# A minibinder against a gammaproteobacterial ASCH domain-containing protein

The surface covered by the binder consisted mostly of loops. A proline-containing stretch near the C-terminus of the target, an ASCH domain-containing protein from Gammaproteobacteria, offered exposed backbone groups, with basic and hydrophobic side chains nearby.

Target sequence: MNDAIISIKPKHVENILSGSKTVELRTRSINLPAGSRLWVYTTLPVGKVRLSMEIEFIEILPPKEIWKKHGKKICISKKEFDEYTKDRDVVSAIGLRNICPLDEDICLETMREYEENFQPPQFISRLYPERALYAAFYA

Starting binder, a helical design of 71 residues: QLEEEVRAVIEEVAAENGQEPDPEAIEEQKRRVMAEMQRQQQQGQHQGPFNREDMKQVLLQVWAEMVQELQ

The two are predicted to dock like this:
């Protein structure tokens, strides 16, 4: 199993839940195969894991090609895209599928009951079955 | 010396959190932690040398800020 936790802003999470956003943009490549499950920590002020989703694909391309192919599915303005991708030769587009809202959101305090020093990831956090936190998502 | 200790704390927290090394991210975290520690000393908010726990507290602050800056 290739699970990971990823941090996403509340607005982008709402766009994922509505179906408008089906591509997540990152400036470094994610080292996970298609089919991997991502547990989405929604950043403050929400501060909770609200959903999981699957990686459909990963494409690493120059910013212009990513924008042309996926721009509308990323759900950011061209200005925001250009600022995010400035000085990057390539960026990573992560296709998202099988969006699963959790029955109950899992707050940061609850996650820290499993791992006292848990910090939401700046990029991704691998959720190996050996981690105490794994049980929070699969209990 | 101090930089090396800060880097060690960064690597420790990342490993504890299942997070893969990213040299660029580590360098940015280090820069911010060093700057914040300097700011706290210059403004009298911290007295004396930073021990490892002090560095970790500054790192957690920086870490939380960087998570909120995600696009």
């Amino acid at each position: 199993m290739n699970d990971a936790i990823i941090s996403i802003k509340p607005k982008h999470v709402e766009n994922i839940l509505s179906g408008s956003k089906t591509v997540e943009l990152r400036t470094r490549s994610i080292n996970l195969p298609a089919g991997s499950r991502l547990w989405v920590y929604t950043t403050l002020p929400v501060g909770k894991v609200r959903l999981s989703m699957e990686i459909e694909f990963i494409e690493i391309l120059p910013p212009k090609e990513i924008w042309k192919k996926h721009g509308k599915k990323i759900c950011i303005s061209k200005k925001e895209f250009d600022e995010y991708t400035k000085d990057r030769d390539v960026v990573s587009a992560i296709g998202l599928r099988n969006i699963c809202p959790l029955d109950e959101d899992i707050c940061l305090e609850t996650m820290r009951e499993y791992e006292e020093n848990f910090q939401p990831p700046q990029f991704i956090s691998r959720l190996y079955p050996e981690r105490a936190l794994y049980a929070a998502f699969y209990a | 010396q101090l930089e090396e200790e800060v880097r060690a704390v960064i690597e420790e927290v990342a490993a504890e959190n299942g997070q893969e090394p990213d040299p660029e991210a580590i360098e940015e975290q280090k820069r911010r932690v060093m700057a914040e520690m300097q700011r706290q000393q210059q403004q009298g908010q911290h007295q004396g040398p930073f021990n490892r726990e002090d560095m970790k507290q500054v790192l957690l602050q920086v870490w939380a800020e960087m998570v909120q800056e995600l696009q």

All structures were predicted, and each effect rests on a computed assessment of the interface, not a measurement. Each step mutated the incumbent, the best design so far, and its mutations were carried forward only where stated. Mutated residues belong to the binder, and their contact partners to the target.

## The first helix and the outlying contacts

The first step changed Asn17 to Tyr, Gln19 to Arg and Val67 to Trp. Asn17 had hydrogen-bonded to the backbone of Asn117 and Gln119, Gln19 had bonded to that of Gln119, and Val67 had rested on Pro120 and Gln122. The variant ranked far worse and could not be placed reliably, perhaps because larger side chains crowded this close approach.

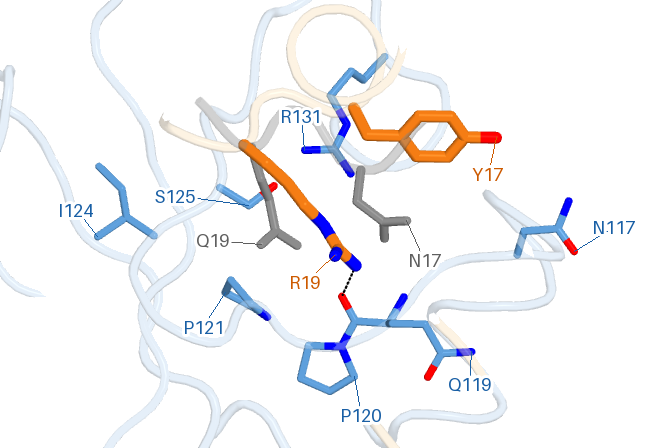
Asn17 to Tyr and Gln19 to Arg near target Asn117 and Gln119, with old side chains gray, new ones orange and target residues blue. Here and below, any dashes link polar atoms that lie close in one sampled model; only those that persist from model to model count as bonds in the text.

Next, Glu20 to Lys altered a residue that grazed target Arg28, Asn31 and Arg126, while Gln68 to Thr replaced an amide bonded to the backbone of target Leu44. Computed binding went down. Threonine still touched Leu44 but lacked the bond, probably for want of reach; a positive charge near arginines may also have cost something.

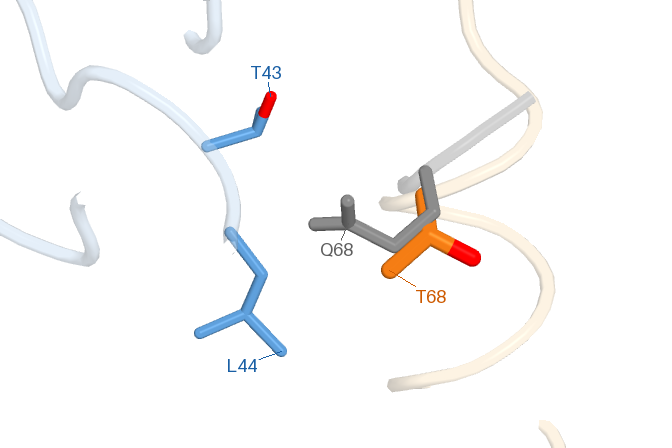
Gln68 to Thr beside target Thr43 and Leu44.

Asn17 to Gln and Gln19 to Gly, at the backbone-binding amides, came with Gln71 to Met, where the terminus met target Tyr84. The ranking was essentially unchanged. Gln17 preserved the bonds to Asn117 and Gln119, Gly19 gave up its predecessor's bond and packing, and Met71 lay against target Ile76 and Tyr84, possibly compensating.

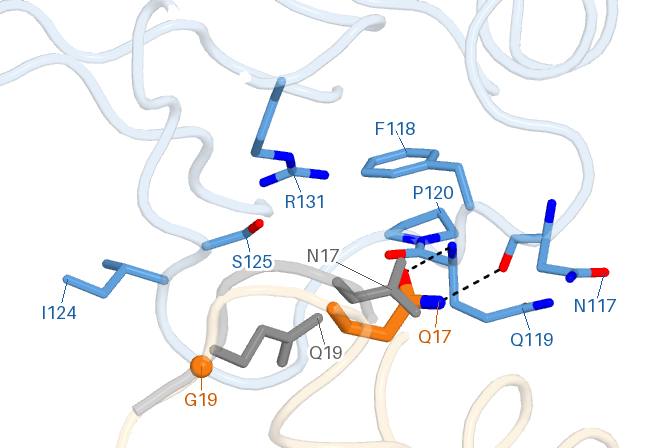
Asn17 to Gln and Gln19 to Gly near target Asn117, Gln119 and Ile124.

Glu24 to Arg reversed a charge paired with target Arg88, and Met66 to Leu changed a residue lying on Gln122. The prediction came out about level. Leucine kept that contact, and Arg24 lay against Arg88 despite their like charges, suggesting that the salt bridge contributed little.

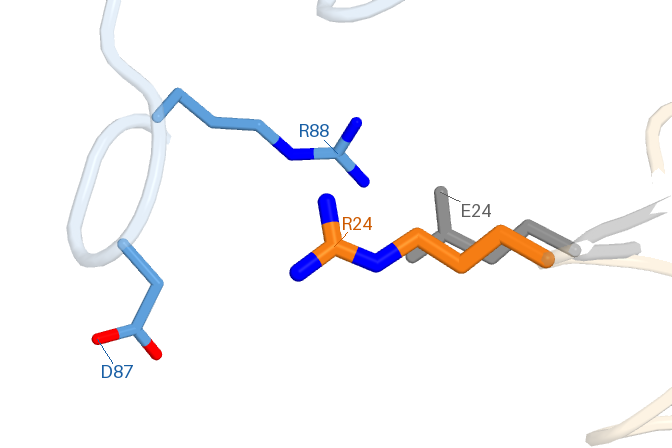
Glu24 to Arg beside target Asp87 and Arg88.

Ala15 to Pro, at a position without a lasting contact, was paired with Asn17 to Gln, facing Asn117 through Gln119. The modelled interface improved, and both mutations entered the incumbent. Gln17 kept the hydrogen bonds, and Pro15 found no partner. Binder Leu60 gained Asn117 and Val67 gained Pro121, while Gln19 and Trp63 lost their bonds to the target backbone. The binder may have settled differently, but neither mutation was tested alone.

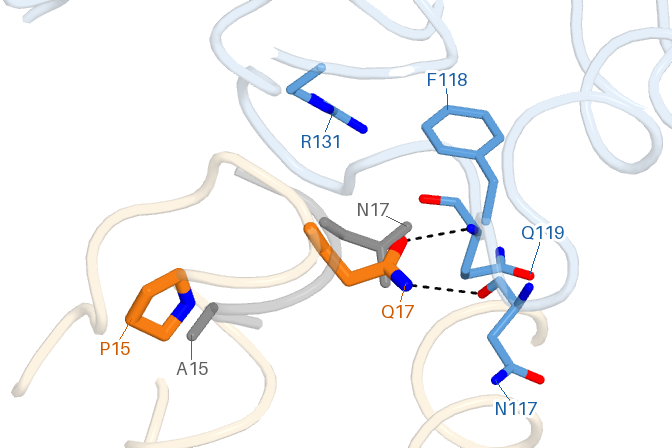
Asn17 to Gln and Ala15 to Pro, with target Asn117, Phe118, Gln119 and Arg131.

## The third helix

Ala64 to Gln and Met66 to His replaced residues that had brushed Gln119 and leaned on Gln122, respectively. The calculation strongly disfavored the pair. His66 retained Gln122 and Gln64 made only glancing contacts. Although new polar contacts appeared elsewhere, binder Gln19 and Val67 both lost Pro121, and that packing may have mattered more.

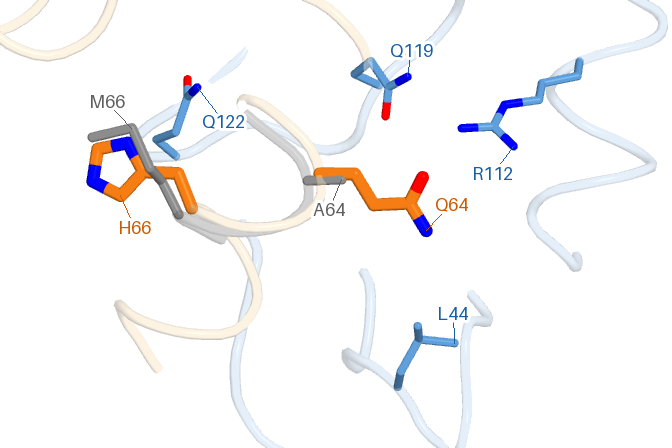
Met66 to His and Ala64 to Gln near target Leu44, Gln119 and Gln122.

Glu24 to Arg, opposite Arg88, was then combined with Gln68 to His, at the bond to target Leu44. This variant came out behind. Arg24 again met Arg88, while His68 lost the bond and only skimmed Leu44. Since the charge reversal had been tolerated earlier, histidine was the likelier cause.

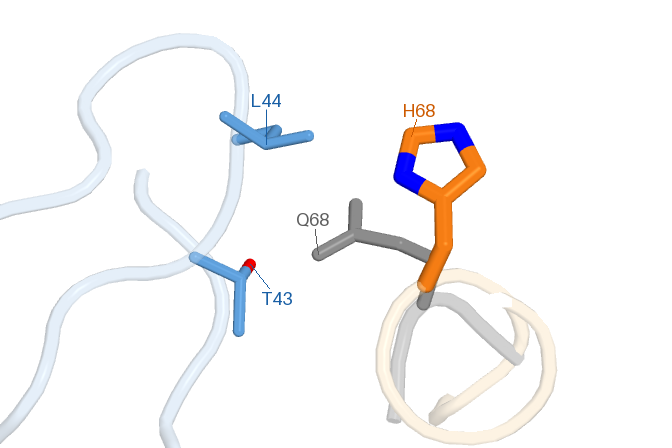
Gln68 to His beside target Thr43 and Leu44.

## Around the loop after the first helix

Gln17 to Tyr removed the amide bonded to Asn117 and Gln119, and Met66 to Ser shortened the side chain on Gln122. Computed binding fell sharply, leaving no dependable arrangement of the complex. As in the first step, a ring may have fitted poorly at position 17.

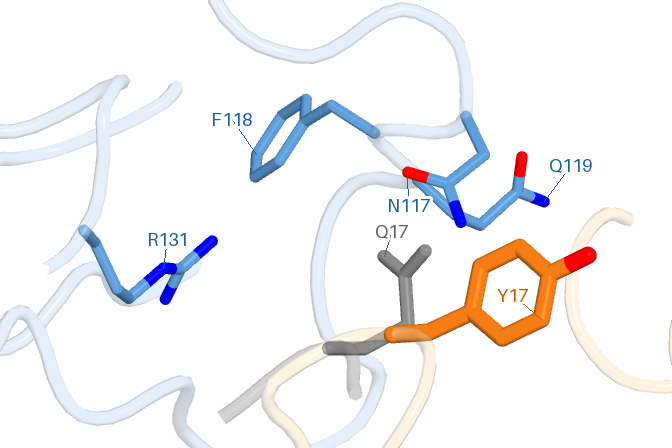
Gln17 to Tyr near target Asn117, Phe118 and Gln119.

The following step made Gly18 to Tyr, Gln19 to Asp and Gln68 to Asn. Gly18 had bonded backbone to backbone with Arg126, Gln19 had covered Pro121 and Ser125, and Gln68 had held target Leu44. The design ranked far worse, and its placement was too uncertain for contacts to explain why.

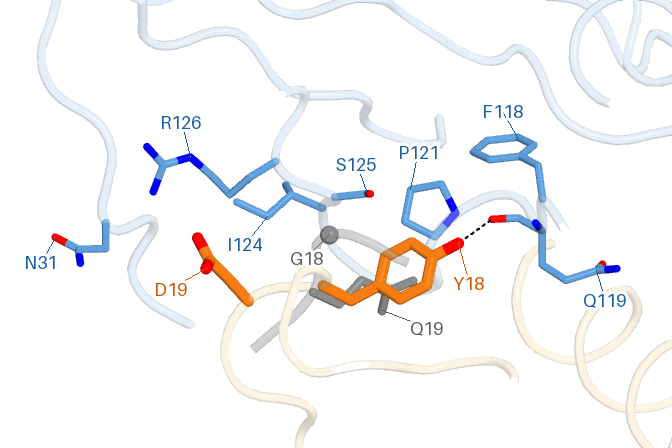
Gln19 to Asp and Gly18 to Tyr near target Pro121, Ser125 and Arg126.

Gly18 to Tyr, at the Arg126 bond, was also tried with Gln71 to Phe, whose predecessor touched target His12 and Tyr84. The modelled interface deteriorated markedly. The binder shifted, and although Phe71 nestled against target His12, Ile76 and Tyr84, Tyr18 had no stable partner and Gln17 lost Asn117 and Phe118. Terminal packing apparently could not offset the displaced loop.

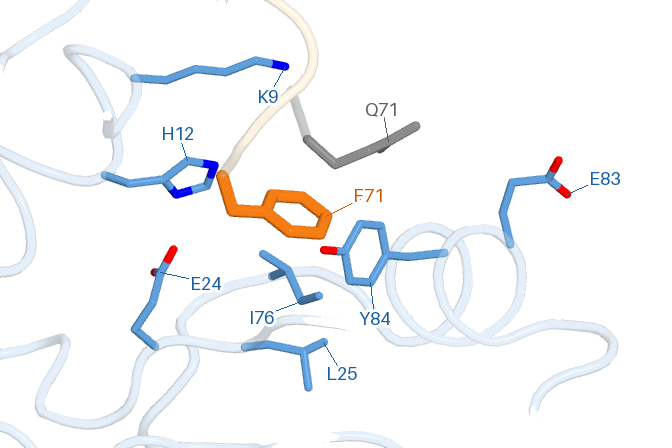
Gln71 to Phe among target His12, Ile76 and Tyr84.

Gly18 to Val, Asp22 to Trp and Ala64 to Asn affected, respectively, the Arg126 bond, a salt bridge with target Arg28 and a faint contact with Gln119. The result fell far behind in the prediction. The binder moved, and neither Val18 nor Trp22 engaged the target steadily. Branched valine may have resisted a loop conformation open to glycine.

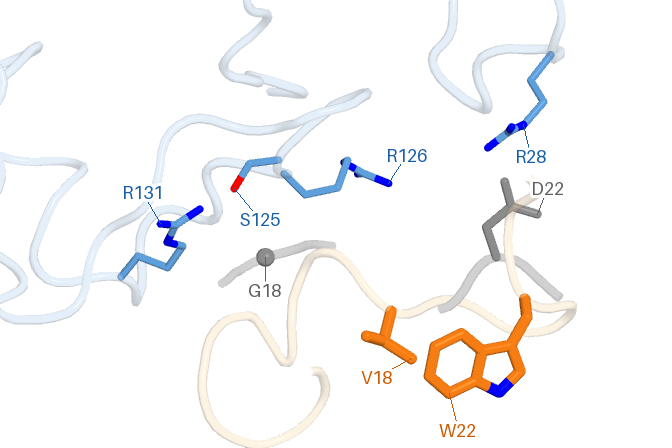
Asp22 to Trp and Gly18 to Val, with target Arg28 and Arg126.

Gln19 to Met, Pro21 to Val and Leu60 to Phe followed. Gln19 had rested on Pro121 and Ser125, Pro21 had just reached target Arg28, and Leu60 had met Asn117. The combination was heavily disfavored, and without a credible predicted complex the cause remained unresolved.

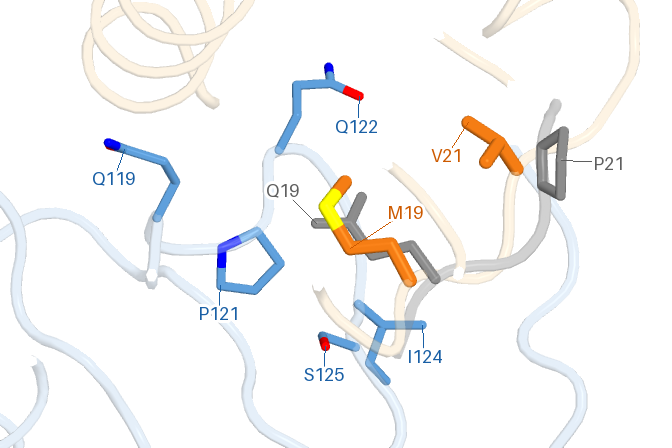
Gln19 to Met and Pro21 to Val near target Pro121 and Ser125.

## The periphery and the C-terminal end

Glu16 to Gln, Pro23 to Ala and Ala35 to Glu changed helical residues with no persistent target contact. The variant ranked better and became the incumbent, retaining all three. Gln16 merely grazed Arg131, so contacts did not explain the gain. Alanine may have steadied the second helix.

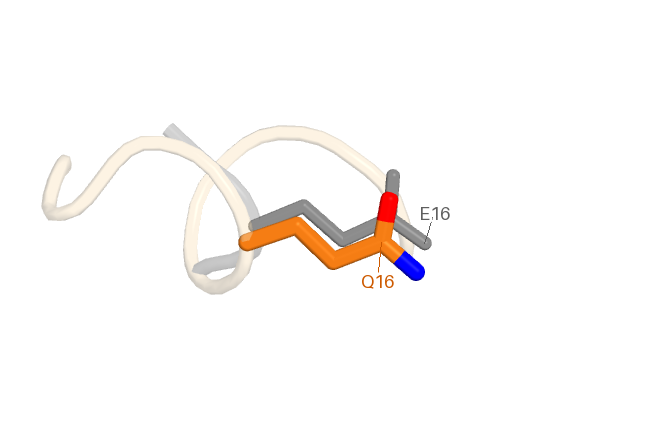
Glu16 to Gln, with no target residue close enough to be drawn.

Pro15 to Ala, away from the contacts, accompanied Glu20 to Asp and Leu70 to Ala. The backbone of Glu20 had bonded to target Arg28, while Leu70 had lain on target Ser7 and Gln122, its backbone bonded to Lys9. Predicted binding dropped steeply. Asp20 lost its bond, Ala70 kept only Ser7, and binder Gln71 released target His12, suggesting that leucine had helped seat the tail.

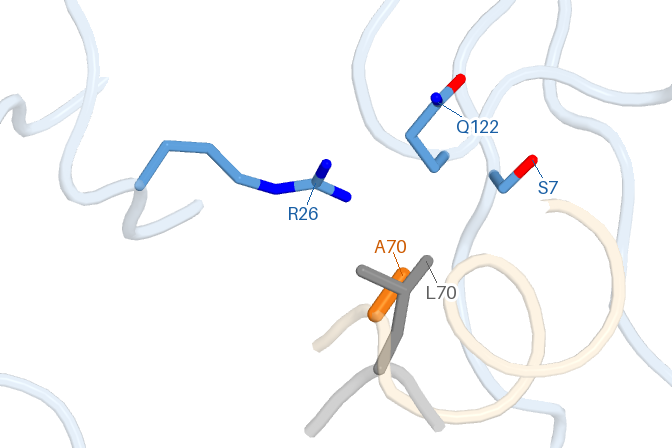
Leu70 to Ala near target Ser7, Arg26 and Gln122.

Met66 to Leu and Gln68 to Trp altered the contacts with target Gln122 and Leu44. The design ranked far worse, with no trustworthy placement. Leu66 had been tolerated in an earlier combination, which cast suspicion on the bulky tryptophan.

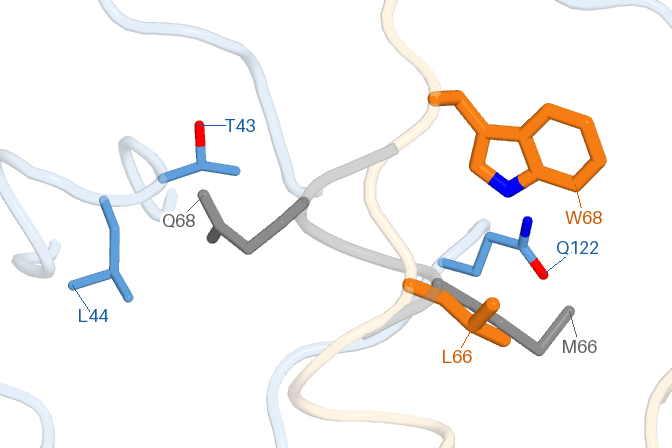
Gln68 to Trp and Met66 to Leu, laid onto the earlier design's pose, near target Thr43, Leu44 and Gln122.

## Along the target's proline-containing stretch

Gln17 to Asn, Gly18 to Tyr and Gln19 to Val rewrote the segment bonded to Asn117, Gln119 and Arg126 and resting on Pro121. The calculation placed it far behind. Tyr18 kept the Arg126 bond and reached Tyr128 and Arg131, but Asn17 lacked Asn117 and Phe118, and Val19 made only marginal contact. Replacing glycine may thus have disturbed its neighbors even when its own bond survived.

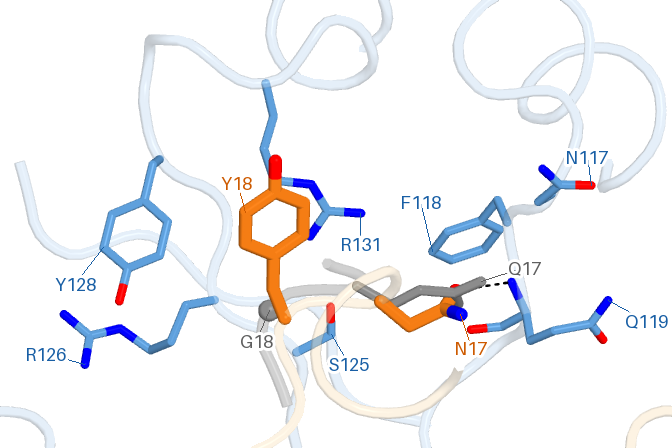
Gln17 to Asn and Gly18 to Tyr near target Asn117, Arg126, Tyr128 and Arg131.

Gln17 to His and Gln19 to Asp, in the same segment, were joined by Trp63 to Tyr, where the indole had covered Gln119. Computed binding declined greatly, and the binder's position was uncertain. Histidine may have been unable to reproduce the amide's hydrogen bonds, though its effect was not isolated.

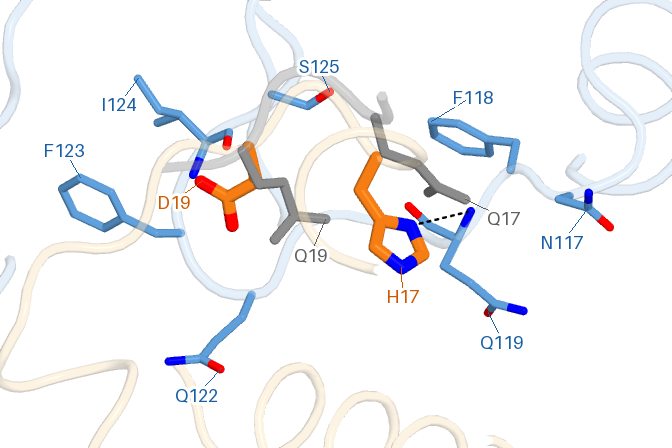
Gln17 to His and Gln19 to Asp near target Asn117, Gln119 and Ser125.

Gln19 to Asn, Leu60 to Ala and Leu70 to Trp replaced side chains lying, in turn, on target Pro121 and Ser125, on Asn117, and on Ser7 and Gln122. The modelled interface became much poorer. Asn19 only brushed the target, Ala60 traded its packing for a backbone bond to Gln119, and Trp70 retained just Gln122. The tail's bonds to target Lys9 and His12 vanished, as with Ala70, suggesting a need for intermediate size at position 70.

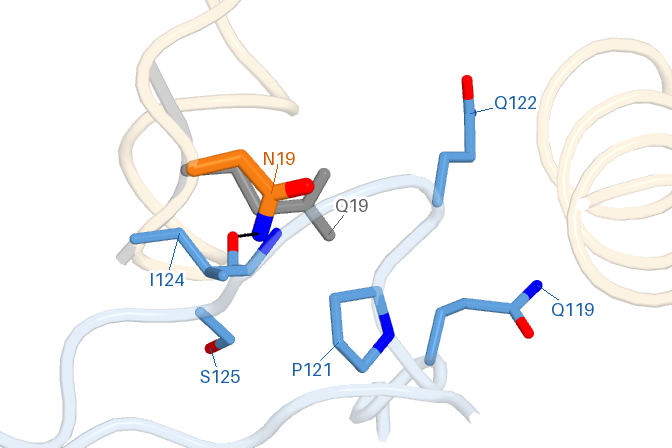
Gln19 to Asn near target Pro121, Gln122, Ile124 and Ser125.

## The interface as a whole

The best design carried Ala15 to Pro, Glu16 to Gln, Asn17 to Gln, Pro23 to Ala and Ala35 to Glu. It ranked far better than the start, and its interface was predicted with confidence.

Final sequence: QLEEEVRAVIEEVAPQQGQEPDAEAIEEQKRRVMEEMQRQQQQGQHQGPFNREDMKQVLLQVWAEMVQELQ

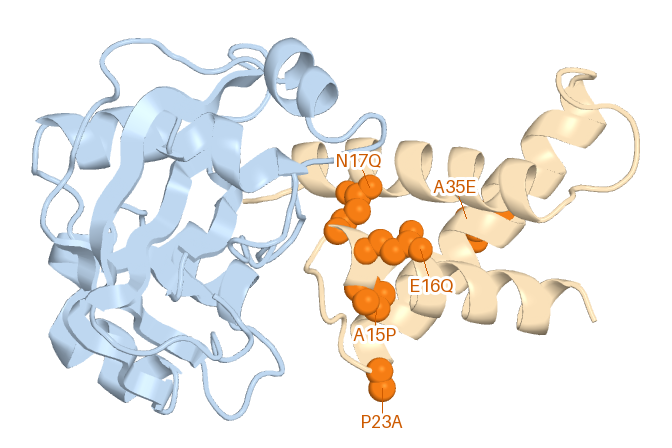
The final complex, with the target pale blue, the binder pale orange and side chains differing from the start as orange spheres.

The predictions favored a binder that hydrogen-bonded to the target's exposed backbone, although grouped mutations left individual preferences inferential. This meant an amide at position 17 for Asn117 and Gln119, glycine at 18 beside Arg126, and glutamine at 68 for target Leu44. Packing came from binder Gln19, Leu60, Trp63 and Val67, with methionine or leucine at 66 and leucine at 70. The charge at 24 appeared less important, and changes outside the contacts featured in both gains. The calculations disfavored designs with rings at 17 or 68, shorter side chains at 68, tyrosine or valine at 18, or a much smaller or larger residue at 70.